# An antibody Fv against a Roseivirga Mut7-C RNase domain-containing protein

An arginine just behind the opening methionine marks one edge of the site on the target, a Mut7-C RNase domain-containing protein from Roseivirga. The site is made mostly of loops and helices and includes several lysines. All structures and binding outcomes here are computed, and none is measured.

Target sequence: MRCSSGKIQYDSQQLAEDALIDQHIYKGFAEHQGPQNVYECRDCGYWHMTSKNAERLPRLQEMIDSGEMRKKQQASQWERRF

Starting Fv: VH: DVQLQESGPGLVKPSQSLSLTCSVTGYSNDDDYFWSWIRQFPGNKLEWMGYIEDDEVLHFNPSLKSRFSITRDTSKNQFFLKLNSVTTEDTATYYCTRIANFLDEPDFWGQGTSVTVSS VL: DIQLTQTTSSLSASLGDRVTISCRASQDIFAYLNWYQQKPDGTVKLLIYYTDELQSGVPSRFTASGSGRDYSLAISNLEQEDIATYFCQQYFSIPPTFGGGTKLEIK

Predicted starting complex, target first:
Amino acid sequence: MRCSSGKIQYDSQQLAEDALIDQHIYKGFAEHQGPQNVYECRDCGYWHMTSKNAERLPRLQEMIDSGEMRKKQQASQWERRF
Amino acid sequence: DVQLQESGPGLVKPSQSLSLTCSVTGYSNDDDYFWSWIRQFPGNKLEWMGYIEDDEVLHFNPSLKSRFSITRDTSKNQFFLKLNSVTTEDTATYYCTRIANFLDEPDFWGQGTSVTVSS
Amino acid sequence: DIQLTQTTSSLSASLGDRVTISCRASQDIFAYLNWYQQKPDGTVKLLIYYTDELQSGVPSRFTASGSGRDYSLAISNLEQEDIATYFCQQYFSIPPTFGGGTKLEIK
């Protein structure tokens, strides 16, 4: 389930986007840190996450702007501790 | 394809600073990775030290307190470890690693470099 | 910190055998567990990621399973090249942590 690059292969754009959001929640990334968007890999035909030179995923931007991302991140940290 | 190689002194005196370099080769243009240091103590215990994205340290092991820093020179495809005020308890084999998928999982490791802290 | 316990520190087996190495976490790690092979010369390779996914280039005689707190690595048809120390590693919580290792020897 990994490309030769070592990146996880997601079967669809939606699955990659869901994984990106989950990682921001669980890892507590600041707005500029971690994966910013997804792309379809020309080498393997699956979807990957990227942090480089990508326009930010609209769903991620909306969650950041609304404050929902920060709220979910705080909740996630409390759940993992308890 | 990707290869990591540690370099630096094998012997450091107590209270001095340890400085190590990781050189990365076989690297492609899609720089979506974090870069980390892990050390292995005598007796095989592995300890994650910290990792960096681009030139910003994301996390480090709190057990290292303010003694640890990690920096990167992207123009040379290198990143560095500095550990201040070493003691004999810092004697270990030091590995540099690549972290893929933004998930704290090292997928490629260097060969490791042995460092002894002794008078 | 999440502790990973590999209760067997060393294991001796014959060529062609099947062995199983266990790893128990101090809390649920929700399948965020990897296995690494450290050869006697110190080189380390990722074998298994996300509980049971085989890393590219790793022989299919390596398998793994687990959930919750309990995980295992199995090696079938042991070969001489399998002489190594095997580590589990969790990446559910920061800091990522490692088990104490299980050294495999071929008698």
């Amino acid at each position: 389930m990994r490309c030769s690059s070592g990146k996880i292969q997601y079967d669809s754009q939606q699955l990659a986007e869901d994984a990106l959001i989950d990682q921001h929640i669980y890892k507590g990334f600041a707005e500029h840190q971690g994966p910013q968007n997804v792309y379809e890999c020309r080498d393997c035909g699956y979807w990957h996450m990227t942090s480089k030179n990508a326009e930010r995923l609209p769903r991620l931007q909306e969650m950041i702007d609304s404050g929902e991302m920060r709220k979910k991140q705080q909740a996630s940290q409390w759940e993992r501790r308890f | 394809d990707v290869q990591l190689q540690e370099s630096g002194p094998g012997l450091v005196k107590p209270s001095q600073s340890l400085s190590l370099t990781c050189s990365v080769t076989g690297y492609s243009n899609d720089d979506d990775y974090f870069w980390s240091w892990i050390r292995q103590f005598p007796g095989n215990k592995l300890e994650w030290m910290g990792y960096i994205e681009d030139d910003e340290v994301l996390h480090f092991n709190p057990s290292l307190k303010s003694r640890f820093s990690i920096t990167r020179d992207t123009s040379k495809n290198q990143f560095f470890l500095k550990l201040n005020s070493v003691t004999t308890e810092d004697t270990a084999t030091y590995y540099c690693t690549r972290i893929a998928n933004f998930l704290d999982e090292p997928d490629f490791w260097g060969q490791g470099t042995s460092v002894t802290v002794s008078s | 910190d999440i502790q990973l316990t590999q209760t067997t520190s060393s294991l001796s087996a014959s060529l062609g055998d099947r062995v199983t190495i266990s790893c128990r976490a101090s809390q649920d790690i929700f399948a965020y567990l990897n296995w690494y092979q450290q050869k006697p010369d110190g080189t380390v390779k990722l074998l298994i990621y996300y509980t049971d996914e085989l890393q590219s280039g790793v022989p299919s005689r390596f398998t793994a399973s687990g959930s919750g707190r309990d995980y295992s690595l199995a090696i079938s048809n042991l070969e001489q090249e399998d002489i190594a120390t095997y580590f589990c590693q969790q990446y559910f919580s920061i800091p990522p942590t490692f088990g104490g290792g299980t050294k495999l020897e071929i008698k």

Numbering is sequential along each chain and follows no antibody scheme. Binder residues are marked heavy or light, and unmarked residues are the target's. Each trial modifies the baseline, the best design so far.

## CDR-H3 and the target's amino terminus

Trial 1 changes heavy alanine 100 to glutamine, heavy glutamate 105 to phenylalanine and light glutamine 55 to glutamate. Heavy Glu105 forms a salt bridge with Arg2, which light Gln55 grazes, and heavy Ala100 brushes Gly6. With these changes applied, binding is presumably reduced. The variant cannot be placed reliably, so its contacts are unknown.

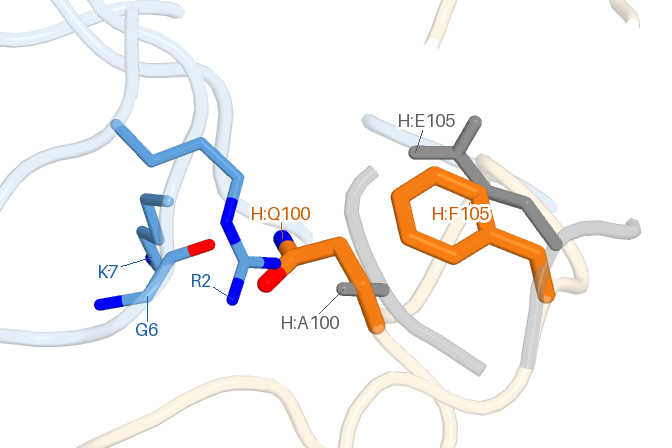
Heavy alanine 100 to glutamine and glutamate 105 to phenylalanine, with old side chains gray, new ones orange, and target Arg2, Gly6 and Lys7 blue. The close-ups each come from a single predicted structure, whose polar contacts are dashed; some don't hold up in repeat predictions, and the text doesn't count them.

Trial 2 isolates heavy glutamate 105 to phenylalanine, replacing the acid paired with Arg2. The variant looks like a much worse binder than the baseline in the prediction. No dependable pose emerges, but a neutral ring cannot keep the salt bridge, which is the likely cost.

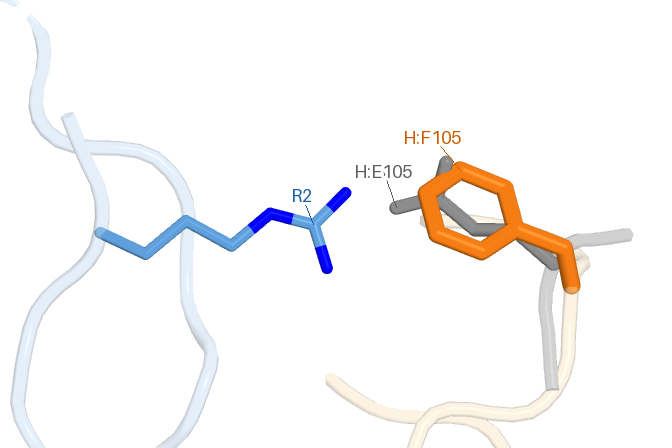
Heavy glutamate 105 to phenylalanine, overlaid on the baseline pose beside target Arg2.

Trial 3 changes heavy alanine 100 to glutamine, beside Gly6, and light phenylalanine 92 to leucine, where the binder's backbone hydrogen-bonds to Arg80. Predicted affinity goes down. The binding geometry is uncertain, and neither change can be singled out.

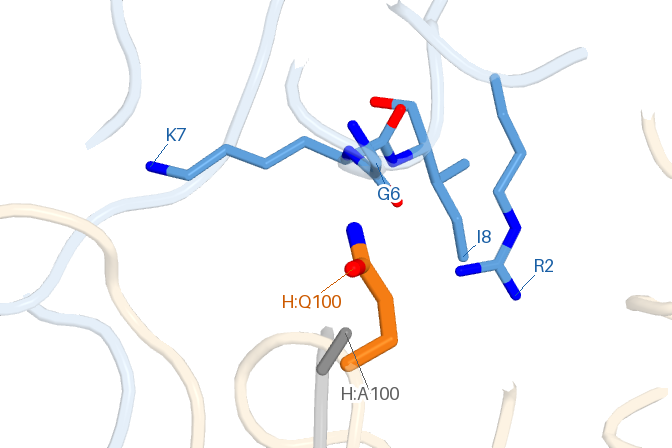
Heavy alanine 100 to glutamine, with target Arg2, Gly6, Lys7 and Ile8.

## The heavy loops across the middle of the site

Trial 4 changes heavy aspartate 32 to asparagine and heavy phenylalanine 102 to tyrosine. The aspartate pairs with Lys7 and hydrogen-bonds along Thr50 to Lys52, while the ring rests against Gly34, Pro35 and Met49 to Ser51. Modelled against the target, the variant shows a large loss in affinity. Its placement is unresolved; the missing charge, a hydroxyl crowded into a snug space, or both could be responsible.

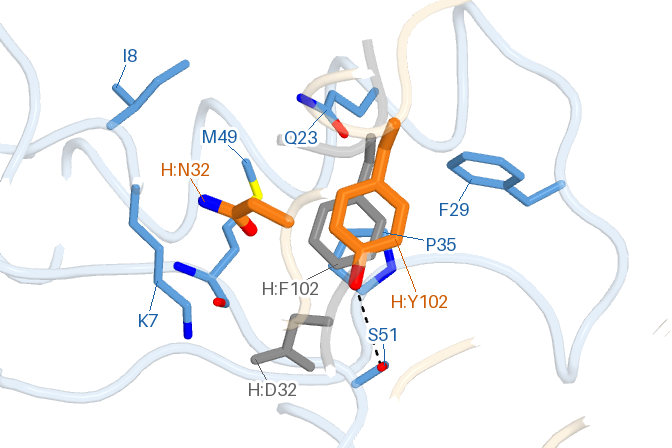
Heavy aspartate 32 to asparagine and phenylalanine 102 to tyrosine, with target Lys7, Pro35, Met49 and Ser51.

Trial 5 changes heavy glutamate 53 to tyrosine and heavy asparagine 101 to glycine. Both old residues hydrogen-bond to target backbone, the glutamate at Gly34 and the asparagine at Gly6 and Ile8. The pair is likely a major setback. There is no trustworthy structure, though glycine plainly lacks the amide that holds this loop.

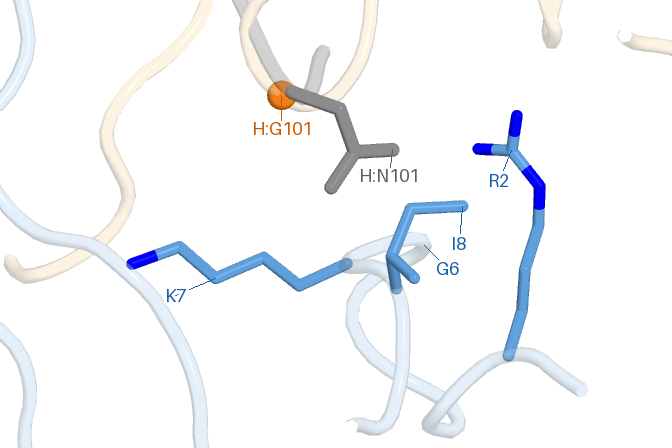
Heavy asparagine 101 to glycine, with target Gly6, Lys7 and Ile8.

Trial 6 changes heavy leucine 103 to glutamine, where the leucine lies against Gln23. Placed in the baseline, it shifts predicted binding very unfavorably. No clear pose results, but the position seems to need nonpolar packing.

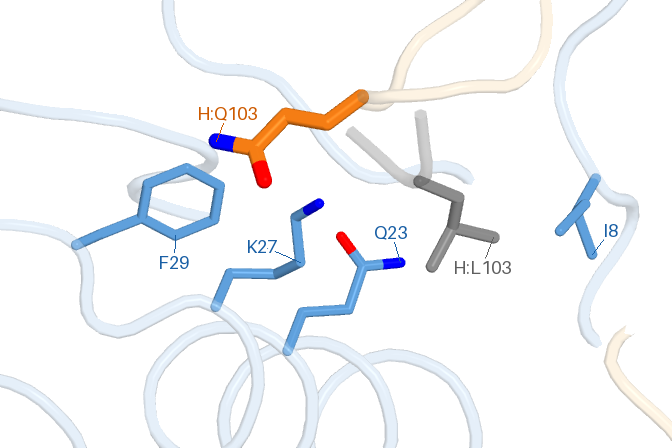
Heavy leucine 103 to glutamine, overlaid on the baseline pose with target Ile8, Gln23, Lys27 and Phe29.

## The light chain and the surroundings of Lys27

Trial 7 changes heavy aspartate 104 to phenylalanine and light tyrosine 49 to aspartate. The old aspartate pairs with Lys27, and the framework tyrosine leans on Arg2. With both applied, binding is presumably much reduced. The complex is too uncertain to separate the effects of the two changes.

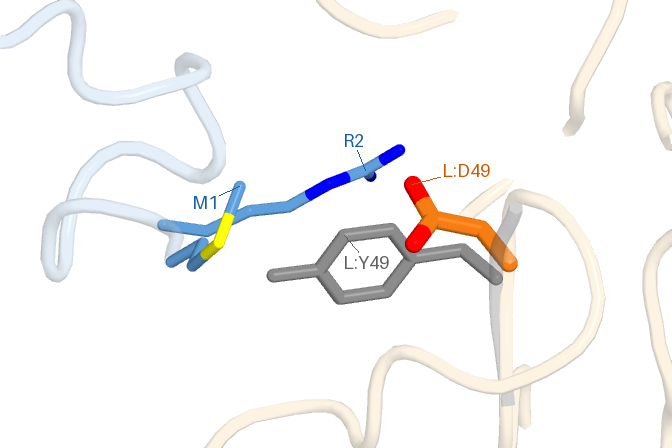
Light tyrosine 49 to aspartate, overlaid on the baseline pose with target Met1 and Arg2.

Trial 8 changes heavy histidine 59 to glycine, light tyrosine 91 to aspartate and light phenylalanine 92 to leucine. The histidine grazes Lys27, the tyrosine has no lasting contact, and the phenylalanine's backbone bonds to Arg80. The modelled variant looks like a better binder than the baseline, and all three changes carry forward.

Light Asp91 hydrogen-bonds through its backbone to Lys27, light Leu92 fits against Tyr26, Lys27 and Arg80, and heavy Gly59 makes no consistent contact. The backbone of heavy Leu103 also gains a bond to Lys27, while a few other heavy-chain contacts lapse. A closer fit around Lys27 may explain the gain, but no single change earns the credit, and light Leu92 was also part of the loss in trial 3.

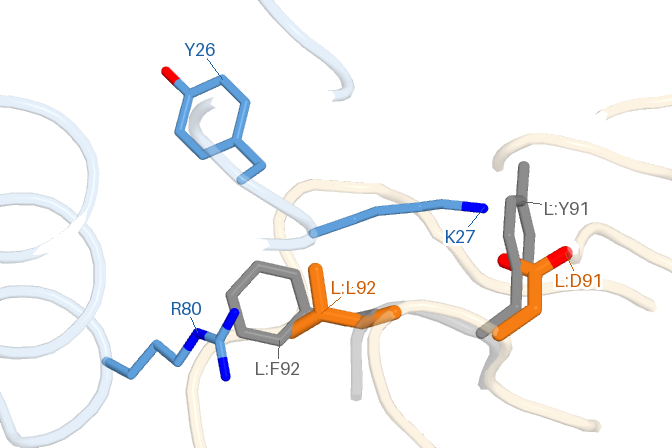
Light tyrosine 91 to aspartate and phenylalanine 92 to leucine, with the old binder overlaid on the new pose beside target Tyr26, Lys27 and Arg80.

Trial 9 changes heavy arginine 98 to glutamine, heavy leucine 103 to tyrosine and light tyrosine 32 to phenylalanine. The arginine skims Ser5 and Gly6, the leucine contacts Phe29 and Lys27, and light Tyr32 lies against Tyr26 and Lys27. Predicted affinity goes down steeply. Without a reliable pose the cause stays open, though this is another loss involving heavy Leu103.

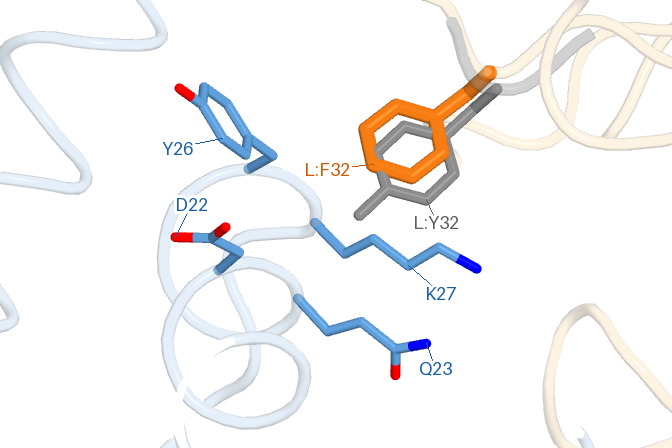
Light tyrosine 32 to phenylalanine, overlaid on the baseline pose with target Asp22, Gln23, Tyr26 and Lys27.

## CDR-H3 along Arg2 to Ile8

Trial 10 changes heavy asparagine 101 to glutamine, heavy glutamate 105 to aspartate and light glutamine 27 to threonine. The old residues respectively hold Gly6 to Ile8, pair with Arg2 and touch Arg80. Computed against the target, the variant shows a loss in affinity. Heavy Asp105 keeps the salt bridge, but heavy Gln101 holds only Ile8 and light Thr27 lets go of Arg80. The longer amide may fit the target backbone less well.

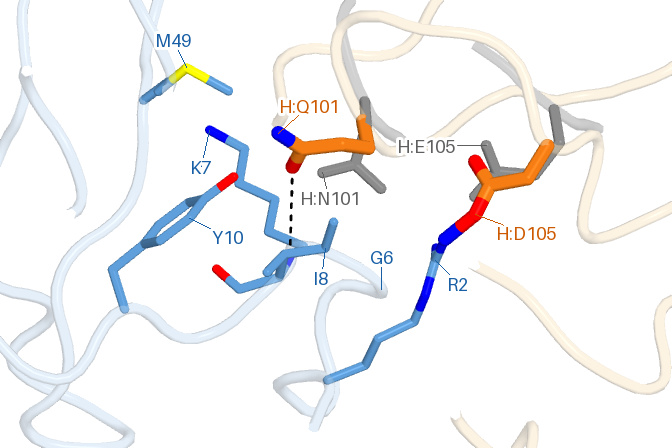
Heavy asparagine 101 to glutamine and glutamate 105 to aspartate, with target Arg2, Gly6, Lys7 and Ile8.

Trial 11 changes heavy asparagine 101 to aspartate and heavy glutamate 105 to leucine, at the same contacts with Gly6 to Ile8 and Arg2. The combination is likely a severe setback. Heavy Asp101 retains only Ile8, and heavy Leu105 scarcely reaches Arg2. Aspartate lacks asparagine's side-chain hydrogen-bond donor and leucine has no charge, so both may contribute.

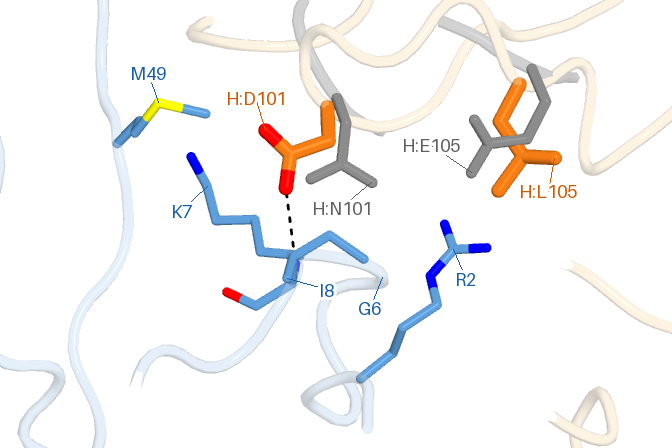
Heavy asparagine 101 to aspartate and glutamate 105 to leucine, with target Arg2, Gly6, Lys7 and Ile8.

## CDR-H1 alongside CDR-H3

Trial 12 changes heavy aspartate 31 to glycine and heavy aspartate 104 to leucine. The first bonds through its backbone to Lys52, and the second pairs with Lys27. Placed in the baseline, they shift predicted binding favorably, and both are kept.

Heavy Leu104 now rests against Lys27, heavy Gly31 only grazes Lys52, and heavy Glu56 gains hydrogen bonds to His32 and Gln33. With light Asp91 nearby, Lys27 may be better served by packing along its hydrocarbon stem than by a second acid. Phenylalanine here was part of a large loss in trial 7, but with a different baseline and companion change.

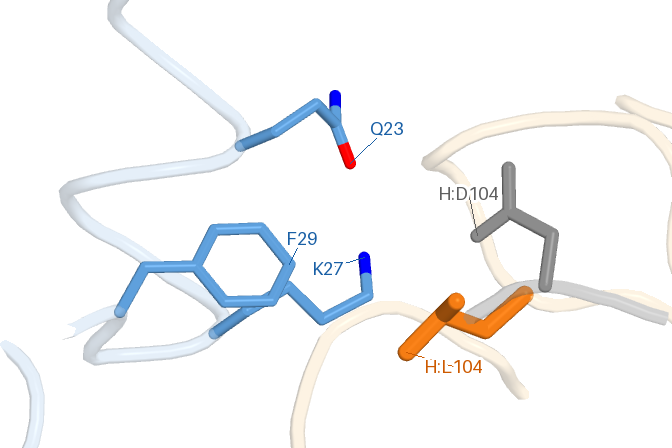
Heavy aspartate 104 to leucine, with target Gln23, Lys27 and Phe29.

Trial 13 changes heavy aspartate 30 to glutamate, heavy alanine 100 to isoleucine and heavy asparagine 101 to phenylalanine. The aspartate brushes Lys52, the alanine sits on Gly6, and the asparagine bonds to Gly6 and Ile8. With these applied, binding is presumably greatly reduced. The pose is unresolved; added bulk and lost hydrogen bonds against the target backbone are plausible causes.

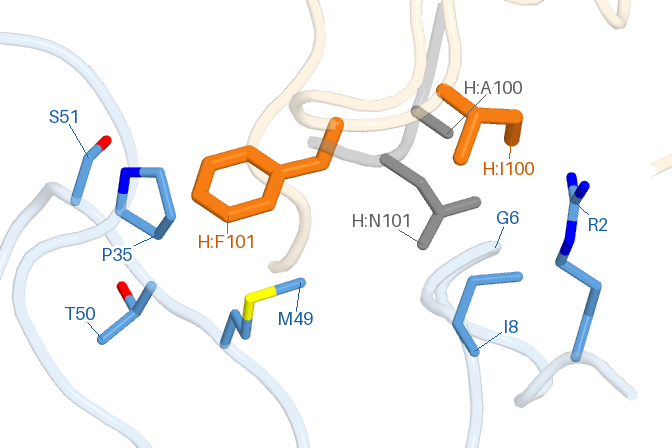
Heavy alanine 100 to isoleucine and asparagine 101 to phenylalanine, with target Arg2, Gly6, Ile8 and Met49.

Trial 14 changes heavy tyrosine 33 to leucine, where the tyrosine hydrogen-bonds to the Ser5 backbone. The variant looks like a better binder in the prediction and becomes the baseline. Heavy Leu33 has no persistent target contact, so its own contacts do not explain the gain. The effect may be indirect: heavy Glu53 now pairs with Lys52, light Gln27 bonds to Arg80 and light Phe30 meets Tyr26, although hydrogen bonds to Ser51, His32 and Gln33 disappear.

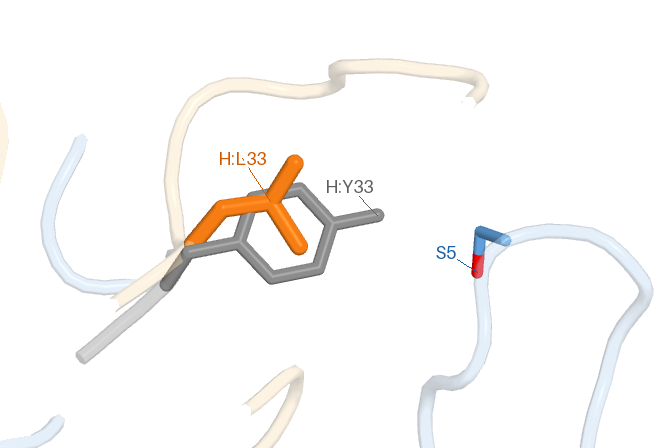
Heavy tyrosine 33 to leucine, with target Ser5.

## Around Arg2 and Lys52

Trial 15 changes heavy alanine 100 to glutamine, heavy glutamate 105 to phenylalanine and light glutamine 55 to glutamate, as in trial 1. The alanine now sits on Gly6, while Arg2 takes a salt bridge from heavy Glu105 and a hydrogen bond from light Gln55. Predicted affinity goes down sharply.

Heavy Gln100 bonds to the Gly6 backbone, heavy Phe105 lies against Arg2, and light Glu55 pairs with that arginine. However, heavy Asn101 loses both bonds to the target backbone, and heavy Arg98 comes close to the like-charged Arg2. The new contacts apparently fail to pay for those they disturb.

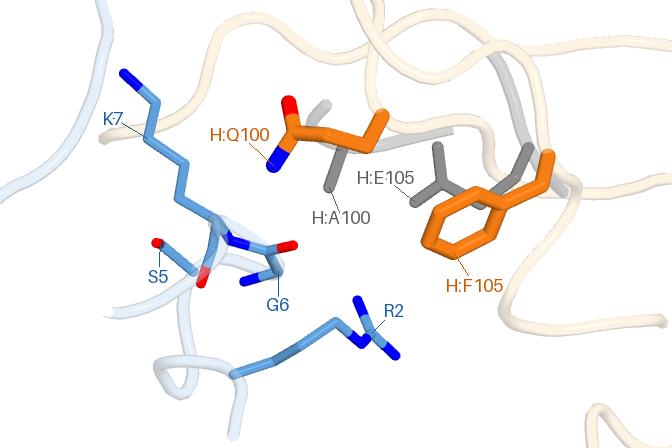
Heavy alanine 100 to glutamine and glutamate 105 to phenylalanine, with target Arg2, Ser5, Gly6 and Lys7.

Trial 16 changes heavy aspartate 54 to lysine in CDR-H2, where the aspartate pairs with Lys52. Modelled against the target, the variant shows a loss in affinity. Heavy Lys54 sits close to Lys52, probably turning attraction into repulsion.

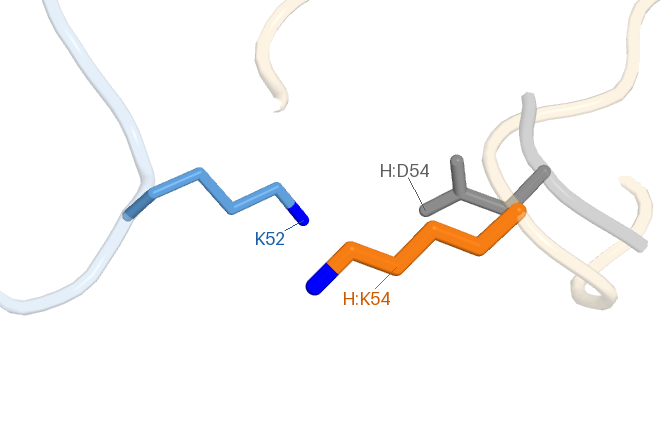
Heavy aspartate 54 to lysine, with target Lys52.

## The whole interface

The best design comes from trial 14. It carries heavy Gly31, Leu33, Gly59 and Leu104 with light Asp91 and Leu92. It is predicted to bind far better than the start, with a confidently modelled interface.

Final Fv: VH: DVQLQESGPGLVKPSQSLSLTCSVTGYSNDGDLFWSWIRQFPGNKLEWMGYIEDDEVLGFNPSLKSRFSITRDTSKNQFFLKLNSVTTEDTATYYCTRIANFLLEPDFWGQGTSVTVSS VL: DIQLTQTTSSLSASLGDRVTISCRASQDIFAYLNWYQQKPDGTVKLLIYYTDELQSGVPSRFTASGSGRDYSLAISNLEQEDIATYFCQQDLSIPPTFGGGTKLEIK

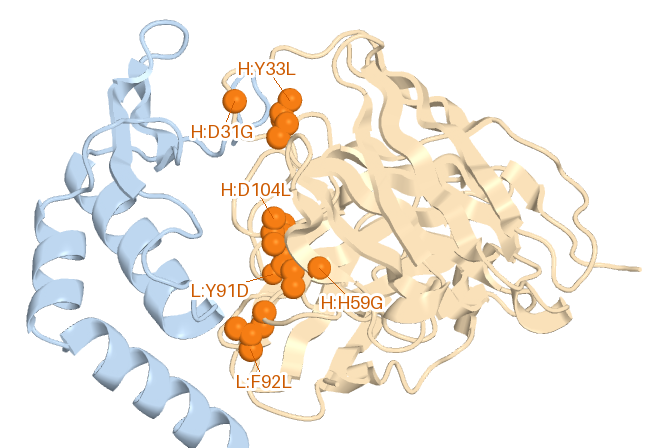
The final complex, with the target pale blue, the binder pale orange and side chains that differ from the start as orange spheres.

The predictions favor acids facing the target's basic residues: heavy Asp30 and Asp32 at Lys7, heavy Glu53 and Asp54 at Lys52, heavy Glu105 and Asp107 at Arg2, and light Asp91 at Lys27. In CDR-H3 they favor a small residue at heavy 100, asparagine at heavy 101 to hold the target backbone, phenylalanine at heavy 102 against Pro35 and Met49, and leucines at heavy 103 and 104. Light Phe30, Tyr32 and Leu92 supply aromatic and aliphatic packing around Tyr26.

Many of these preferences rest on grouped changes or on modelled contacts alone. Single changes support leucine over tyrosine at heavy 33, and argue against phenylalanine at heavy 105, glutamine at heavy 103 and lysine at heavy 54. More broadly, the predictions disfavor crowding the Gly6 to Ile8 loop and bringing positive charge up to this basic surface.